How does a small protein hold on to a surface where oily and charged side chains lie side by side? That is the problem posed by this target, a transcriptional regulator from Hyphomicrobiales, or possibly one domain of it. Its largely helical site mixes leucines, valines, methionines and a tyrosine with acidic and basic residues, and covering the first group risks cutting the second off from water. All structures and binding outcomes here come from prediction, and none has been measured.

The target sequence is: MVAMSDSDLSSEAKCGEVLRDYLASVDKTMLERLVIDAIREHRCLLESDQLLHEEWQRAATSPSVPQEHAEALRAHCLDRQQATAAQQEVLSYMLNLLGYIPNVPTD

The starting design, a helical minibinder of 76 residues, is: SSIMKMIIREAVKNPEAARKFKKVLKKFAEKFLKENGLSANVDYVIDLFIKEEGEADDDLTDLEEFQEFIKLLENN

A model of the two together, with the target as the first chain:
Amino acid sequence: MVAMSDSDLSSEAKCGEVLRDYLASVDKTMLERLVIDAIREHRCLLESDQLLHEEWQRAATSPSVPQEHAEALRAHCLDRQQATAAQQEVLSYMLNLLGYIPNVPTD
Amino acid sequence: SSIMKMIIREAVKNPEAARKFKKVLKKFAEKFLKENGLSANVDYVIDLFIKEEGEADDDLTDLEEFQEFIKLLENN
């Protein structure tokens, strides 16, 4: 069935559908490569999130840092955590399709 | 969103998948441009999104527009 009416489906549902359909259609060799790359990306995001959290902690405990700056850092940390959680959902879906956790060397 | 971008960048190497993703990306790019009062360069915005960022990183303006576009996709 072709998607004949965009008014019947929301744009966000359609994007997620295309992504999931693609992931379900690739062979295991390609899926494993995508999962390995996704794990590397997720590690980088977690490291970046940790650095931002530490920056916020320093700002929040420093009397010389304006409260507005510390509050902006906190808001940024929360935005990053939400984005990272959304990406983790995609990675979890990919791992579920693959059926195992591949070995991903750290550099 | 970097995981989603990575997946889409690989997917567009397959012509059938590229058509499906480009159709969806076009809708989001049009919405983004309209909401920000920008006139058409939809194909340019899509090309920036699909472009291999590791070869053209350090374009800060493109990165900010890209991040806003990704947030639109992730929230929709």

Every substitution is in the binder, and each trial is made from, and compared with, the best design so far.

What happens with E10M/A11G/K23E? In the binder's first helix, E10 lies against target M30 and L34, and A11 against target Y22, while K23 in the second helix has no lasting partner. Predicted binding is weaker, and the substitutions are dropped. The variant cannot be placed reliably on the target, so there are no new contacts to read. Glycine may loosen the helix while removing a small nonpolar contact, but its effect cannot be separated from the two changes in charge.

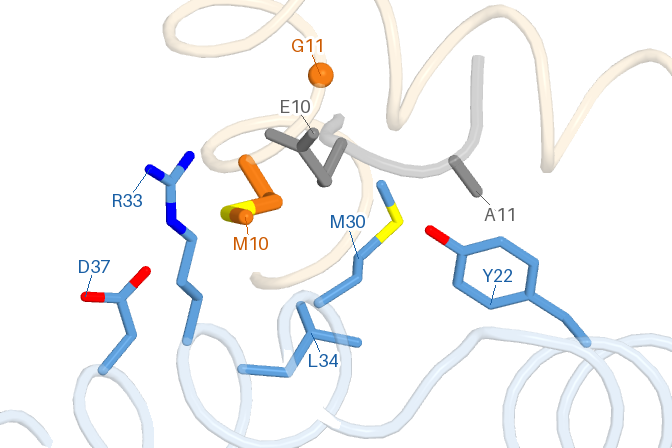
E10M and A11G are shown with old side chains in gray, new ones in orange, and target Y22, M30, R33, L34 and D37 in blue. Throughout, dashed lines are the polar contacts of just the one model drawn; the discussion ignores those that don't recur across predictions.

How does I3L/K27A fare? I3, in the first helix, touches target A38, E41 and Q87 and hydrogen-bonds to Q87 through its backbone, whereas K27 in the second helix makes no regular contact. The pair weakens predicted binding and leaves no dependable arrangement of the complex. Leucine is as large as isoleucine but branches farther from the backbone, so shape may matter here, although the lost lysine could also contribute.

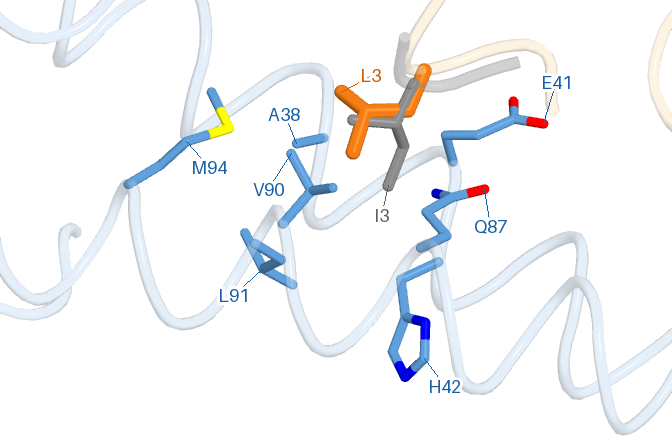
I3L is shown with target residues including A38, E41, Q87, V90 and M94.

What about M6I/K51E/D59G? M6 in the first helix rests on target L34, D37 and A38, while neither K51 in the third helix nor D59 in a loop engages the target consistently. Predicted binding is stronger, and all three substitutions are carried forward. I6 meets target D37, A38 and E41, and the binder shifts so that its I3 reaches target L19 and M94, while its A11 and A17 leave target Y22. A compact, less flexible isoleucine may seat the helix better, though the trial does not isolate it.

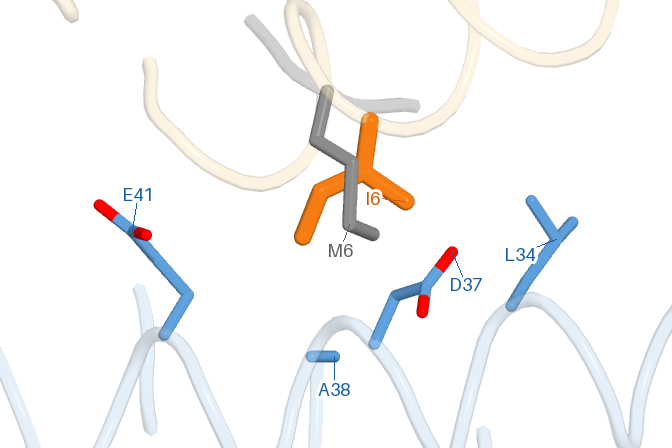
M6I is shown beside target L34, D37, A38 and E41.

Where does K34E/T61S lead? K34 is in the second helix and T61 in a loop, and neither has a steady partner on the target. The result is stronger predicted binding, so both are kept. The new side chains also stay out of the interface, but the binder moves: its K31 forms a salt bridge with target E17, its F21 meets target V18, and its F28 meets target K14, while some other contacts lapse. The benefit appears indirect and cannot be assigned to either substitution.

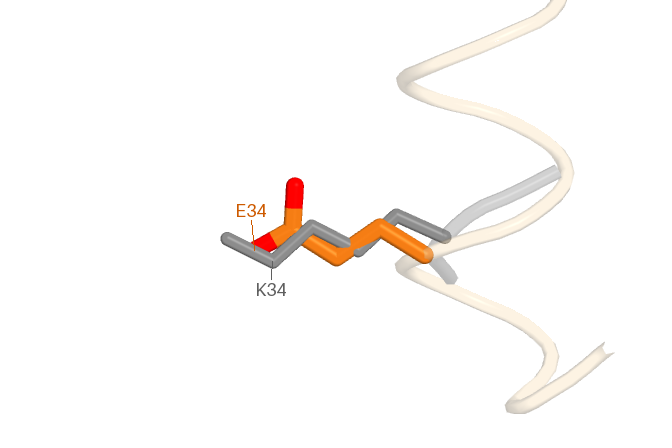
K34E is shown with the old binder laid onto the new pose and no target residue near enough to draw.

What does A40L do? The binder's A40 sits in a loop, touching target V2. Predicted binding becomes much weaker, and alanine stays. L40 finds no lasting contact, and in the shifted complex binder I3 loses target M94 and binder I6 loses target A38, although other contacts form. The larger side chain may disturb the loop and change how the helices are presented.

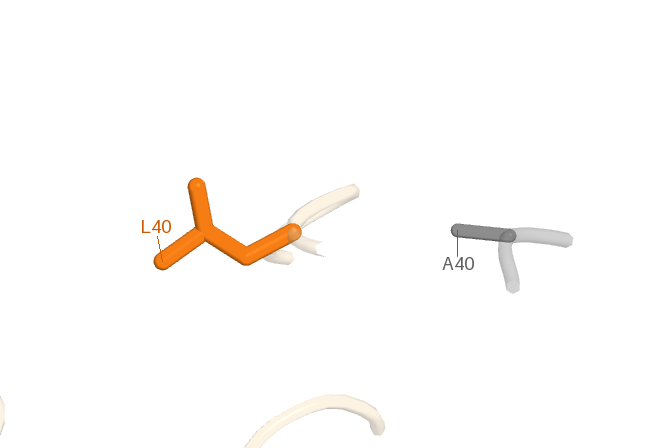
A40L is shown with the old binder superimposed on the new pose and no target residue within drawing range.

How does the design respond to F21Q/F32Q? Both phenylalanines belong to the second helix, F21 lying against target V18 and Y22, and F32 against target M4, D8 and L9. Predicted binding is far weaker, with no trustworthy placement of the binder, and the pair is discarded. Glutamine offers a polar amide where a ring covered mostly nonpolar surface, which is a likely cost, but this trial cannot say which ring is missed.

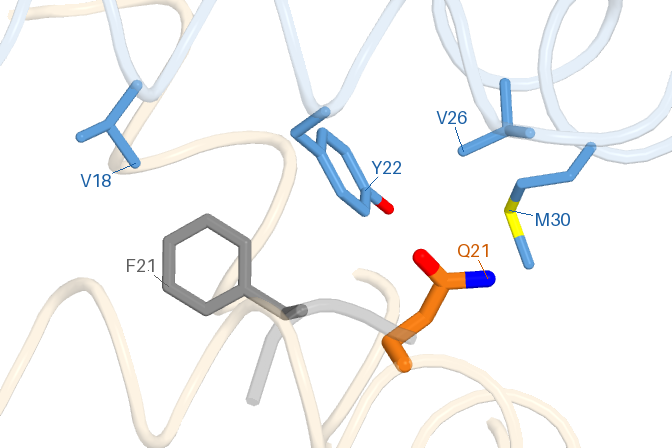
F21Q is shown with target V18, Y22, V26 and M30.

And F32M alone? This replaces the ring that touches target M4, D8 and L9 with a flexible, still nonpolar chain. Predicted binding is stronger, making this the best design so far. M32 has no steady contact with the target, but the binder resettles: its S1 backbone hydrogen-bonds to target Q87, its A17 meets target M30, and its K20 meets target Y22. Binder E10 also moves away from the like charge of target D37. Giving up the ring's contacts may allow a better fit elsewhere.

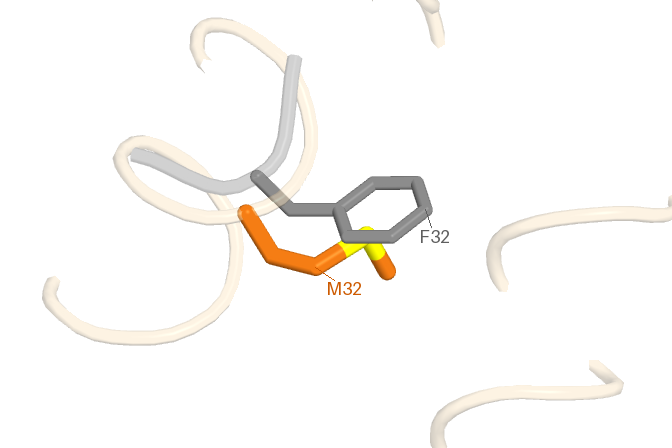
F32M is shown with the old binder laid onto the new pose and no target residue close enough to include.

What follows from F21I? At this stage the binder's F21 leans on target Y22. The substitution makes predicted binding much weaker and is not kept. I21 touches target L19 instead, and the binder shifts, losing the contacts of its S1, I3 and I6 with target Q87, M94 and A38, respectively. Since isoleucine is also hydrophobic, the position seems to need the reach or flat face of phenylalanine.

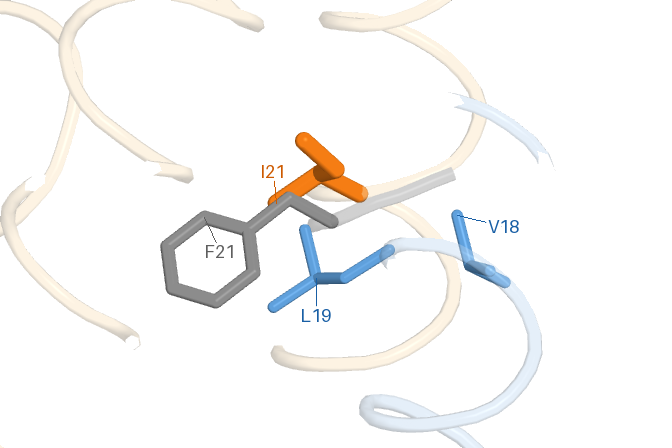
F21I is shown near target V18 and L19, with the old binder overlaid on the new pose.

What is the effect of I7Q? I7, in the first helix, also rests against target Y22. Far weaker predicted binding follows, and the variant has no reliable position on the target. An amide is costly to bury without hydrogen-bond partners, so the likely lesson is that this spot beside the tyrosine suits a nonpolar side chain. I7 remains.

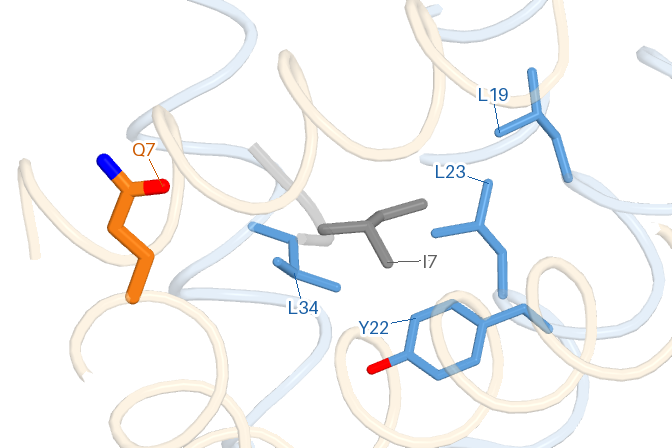
I7Q is shown with target L19, Y22, L23 and L34, with the variant laid onto the earlier design's pose.

How does L25M compare? L25, in the second helix, only grazes target V18. Predicted binding is essentially unchanged, and leucine is retained. M25 brushes the same valine just as lightly, which suggests that a position at the margin of the interface can accept either of two similarly sized nonpolar residues.

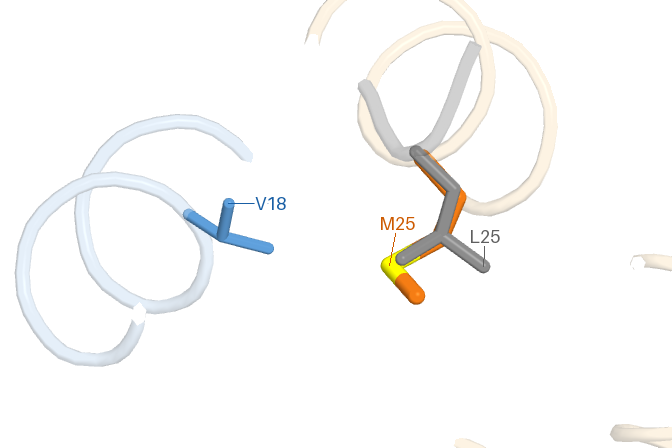
L25M is shown next to target V18.

What comes of I6M/F21H? The binder's I6 now spans target L34, D37, A38 and E41, and its F21 touches target Y22. Predicted binding is much weaker, no convincing complex emerges, and neither substitution survives. Methionine at position 6 was compatible with a defined interface in the starting design, so suspicion falls more on the smaller, more polar histidine ring, though both may contribute.

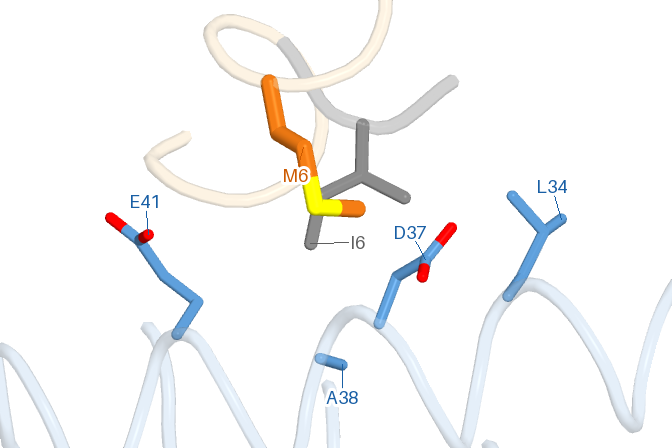
I6M is shown against target L34, D37, A38 and E41.

What happens with A17V/F66K? A17 in the second helix touches target M30, and F66 in the fourth covers target K14, C15 and V18. This variant is set aside, as its predicted binding is far weaker. V17 still reaches target M30, but K66 holds no steady contact and the binder shifts. Replacing a broad ring with a positive charge near target K14 is a plausible cause, although the valine is not cleared.

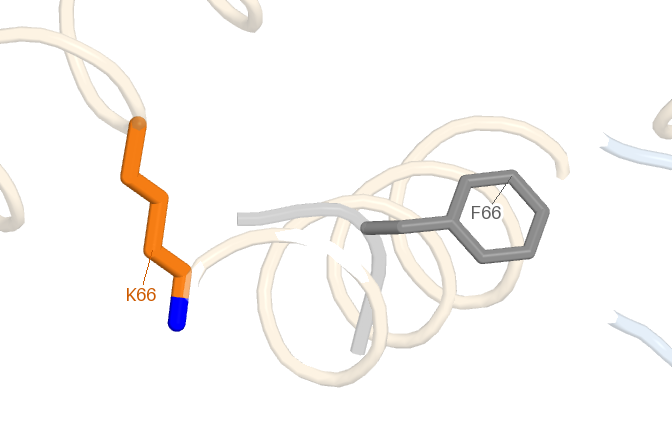
F66K is shown with the old binder laid onto the new pose and no target residue near enough to appear.

How does N14I turn out? N14 lies in the loop between the binder's first two helices, in faint contact with target M30 and R33. Predicted binding is much weaker, so asparagine stays. I14 merely skims target Y22, and as the binder moves, its I7 gains contacts while its S1, I3 and I6 lose some. Asparagine readily adopts turn conformations that isoleucine resists, so the cost may lie in the shape of the loop.

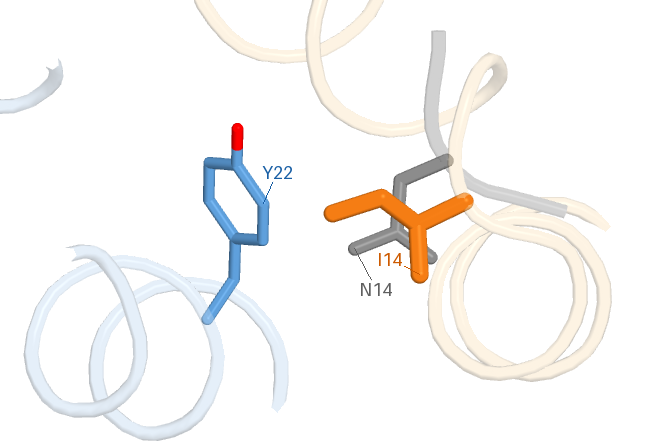
N14I is shown near target Y22, with the old binder superimposed on the new pose.

What does I6Y/K20Y/F21Y bring? Binder I6 sits against target L34, D37, A38 and E41, and binder F21 against target Y22. K20, in the second helix, lies along target Y22 and V26 and hydrogen-bonds to the backbone of target S25. The tyrosines leave predicted binding far weaker, without a dependable placement, and are dropped. Crowding, buried hydroxyl groups and loss of the lysine's hydrogen bond are all possible reasons that this trial cannot distinguish.

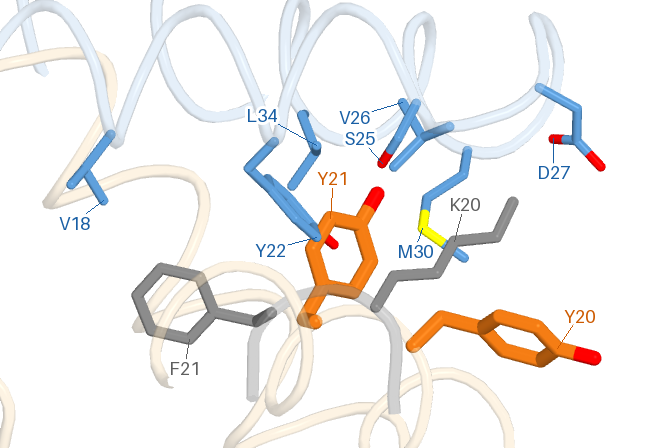
K20Y and F21Y are shown with target residues including Y22, S25 and V26, with the variant laid onto the earlier design's pose.

What about I3T/F28P/L63I? Binder I3 nestles among target A38, Q87, V90 and M94. F28 in the second helix touches target K14 and V18, and L63 in the fourth touches target S11 and E12. Predicted binding is much weaker, and the best design so far stands. The variant has no reliable binding position. Threonine brings polarity to a largely oily patch and proline tends to break helices, so either could be responsible, as could the altered branching at position 63.

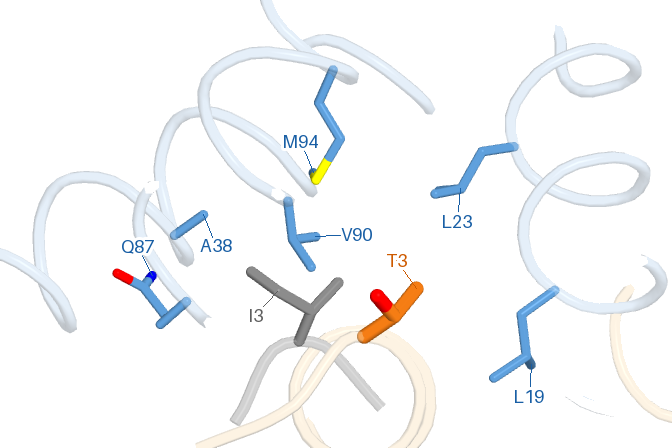
I3T is shown among target L19, L23, A38, Q87, V90 and M94.

Where does A17G lead? The methyl group of binder A17 rests on target M30. Predicted binding is far weaker, and alanine is kept. G17 makes only glancing contact with target Y22 and M30, and binder E10 ends up near the like charge of target D37. Removing the methyl probably costs both a snug contact and some helix stability, with charge repulsion perhaps adding to the loss.

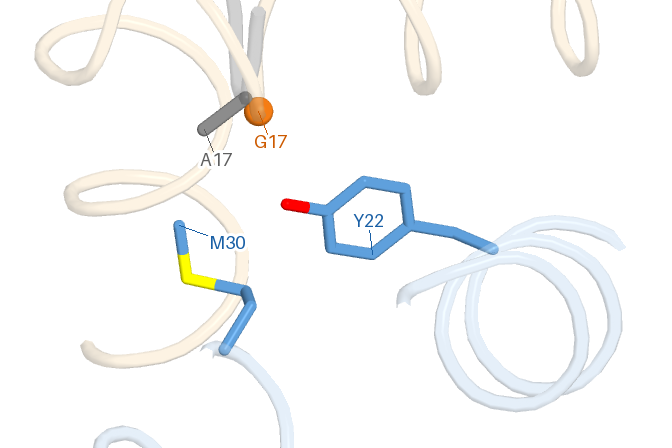
A17G is shown beside target Y22 and M30.

The best design overall is the one from the F32M trial, carrying M6I/F32M/K34E/K51E/D59G/T61S. Its predicted binding is far stronger than that of the starting design, and its interface is modelled with confidence.

Its sequence is: SSIMKIIIREAVKNPEAARKFKKVLKKFAEKMLEENGLSANVDYVIDLFIEEEGEADDGLSDLEEFQEFIKLLENN

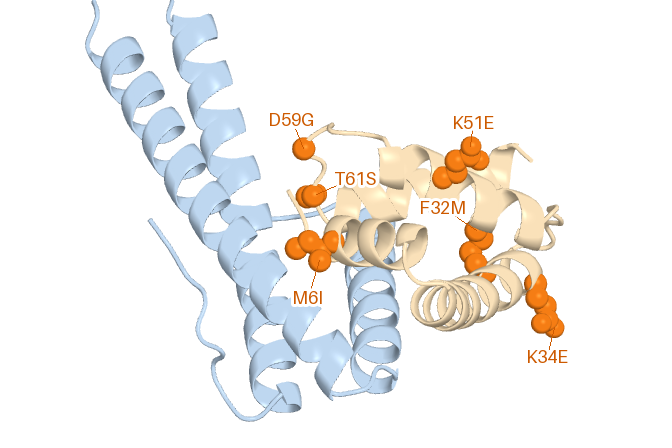
The whole final complex is shown with the target in pale blue, the binder in pale orange, and side chains that differ from the start as orange spheres.

What, then, does this target want from a binder? On the first helix, the predictions favor branched nonpolar side chains: I3 against target A38, V90 and M94, I6 across target L34 to E41, and I7 on target Y22. On the second, they favor alanine at 17 against target M30 and phenylalanine at 21 on target Y22. Binder V24, F28 and F66 extend the nonpolar cover around target V18. Single substitutions support the choices at 7, 17 and 21, while the rest are inferred from contacts or combined changes.

Polar contacts complete the modelled interface. Binder E10 forms a salt bridge with target R33, and hydrogen bonds join binder S1 to target E41 and Q87, binder K20 to target S25, and binder Q67 to target D8. Away from the main contacts, the predictions favor methionine over phenylalanine at 32, and keeping N14 and A40 in the binder's loops. They disfavor polar replacements in the nonpolar face, glycine at 17, and bulky hydrophobic residues at those two loop positions.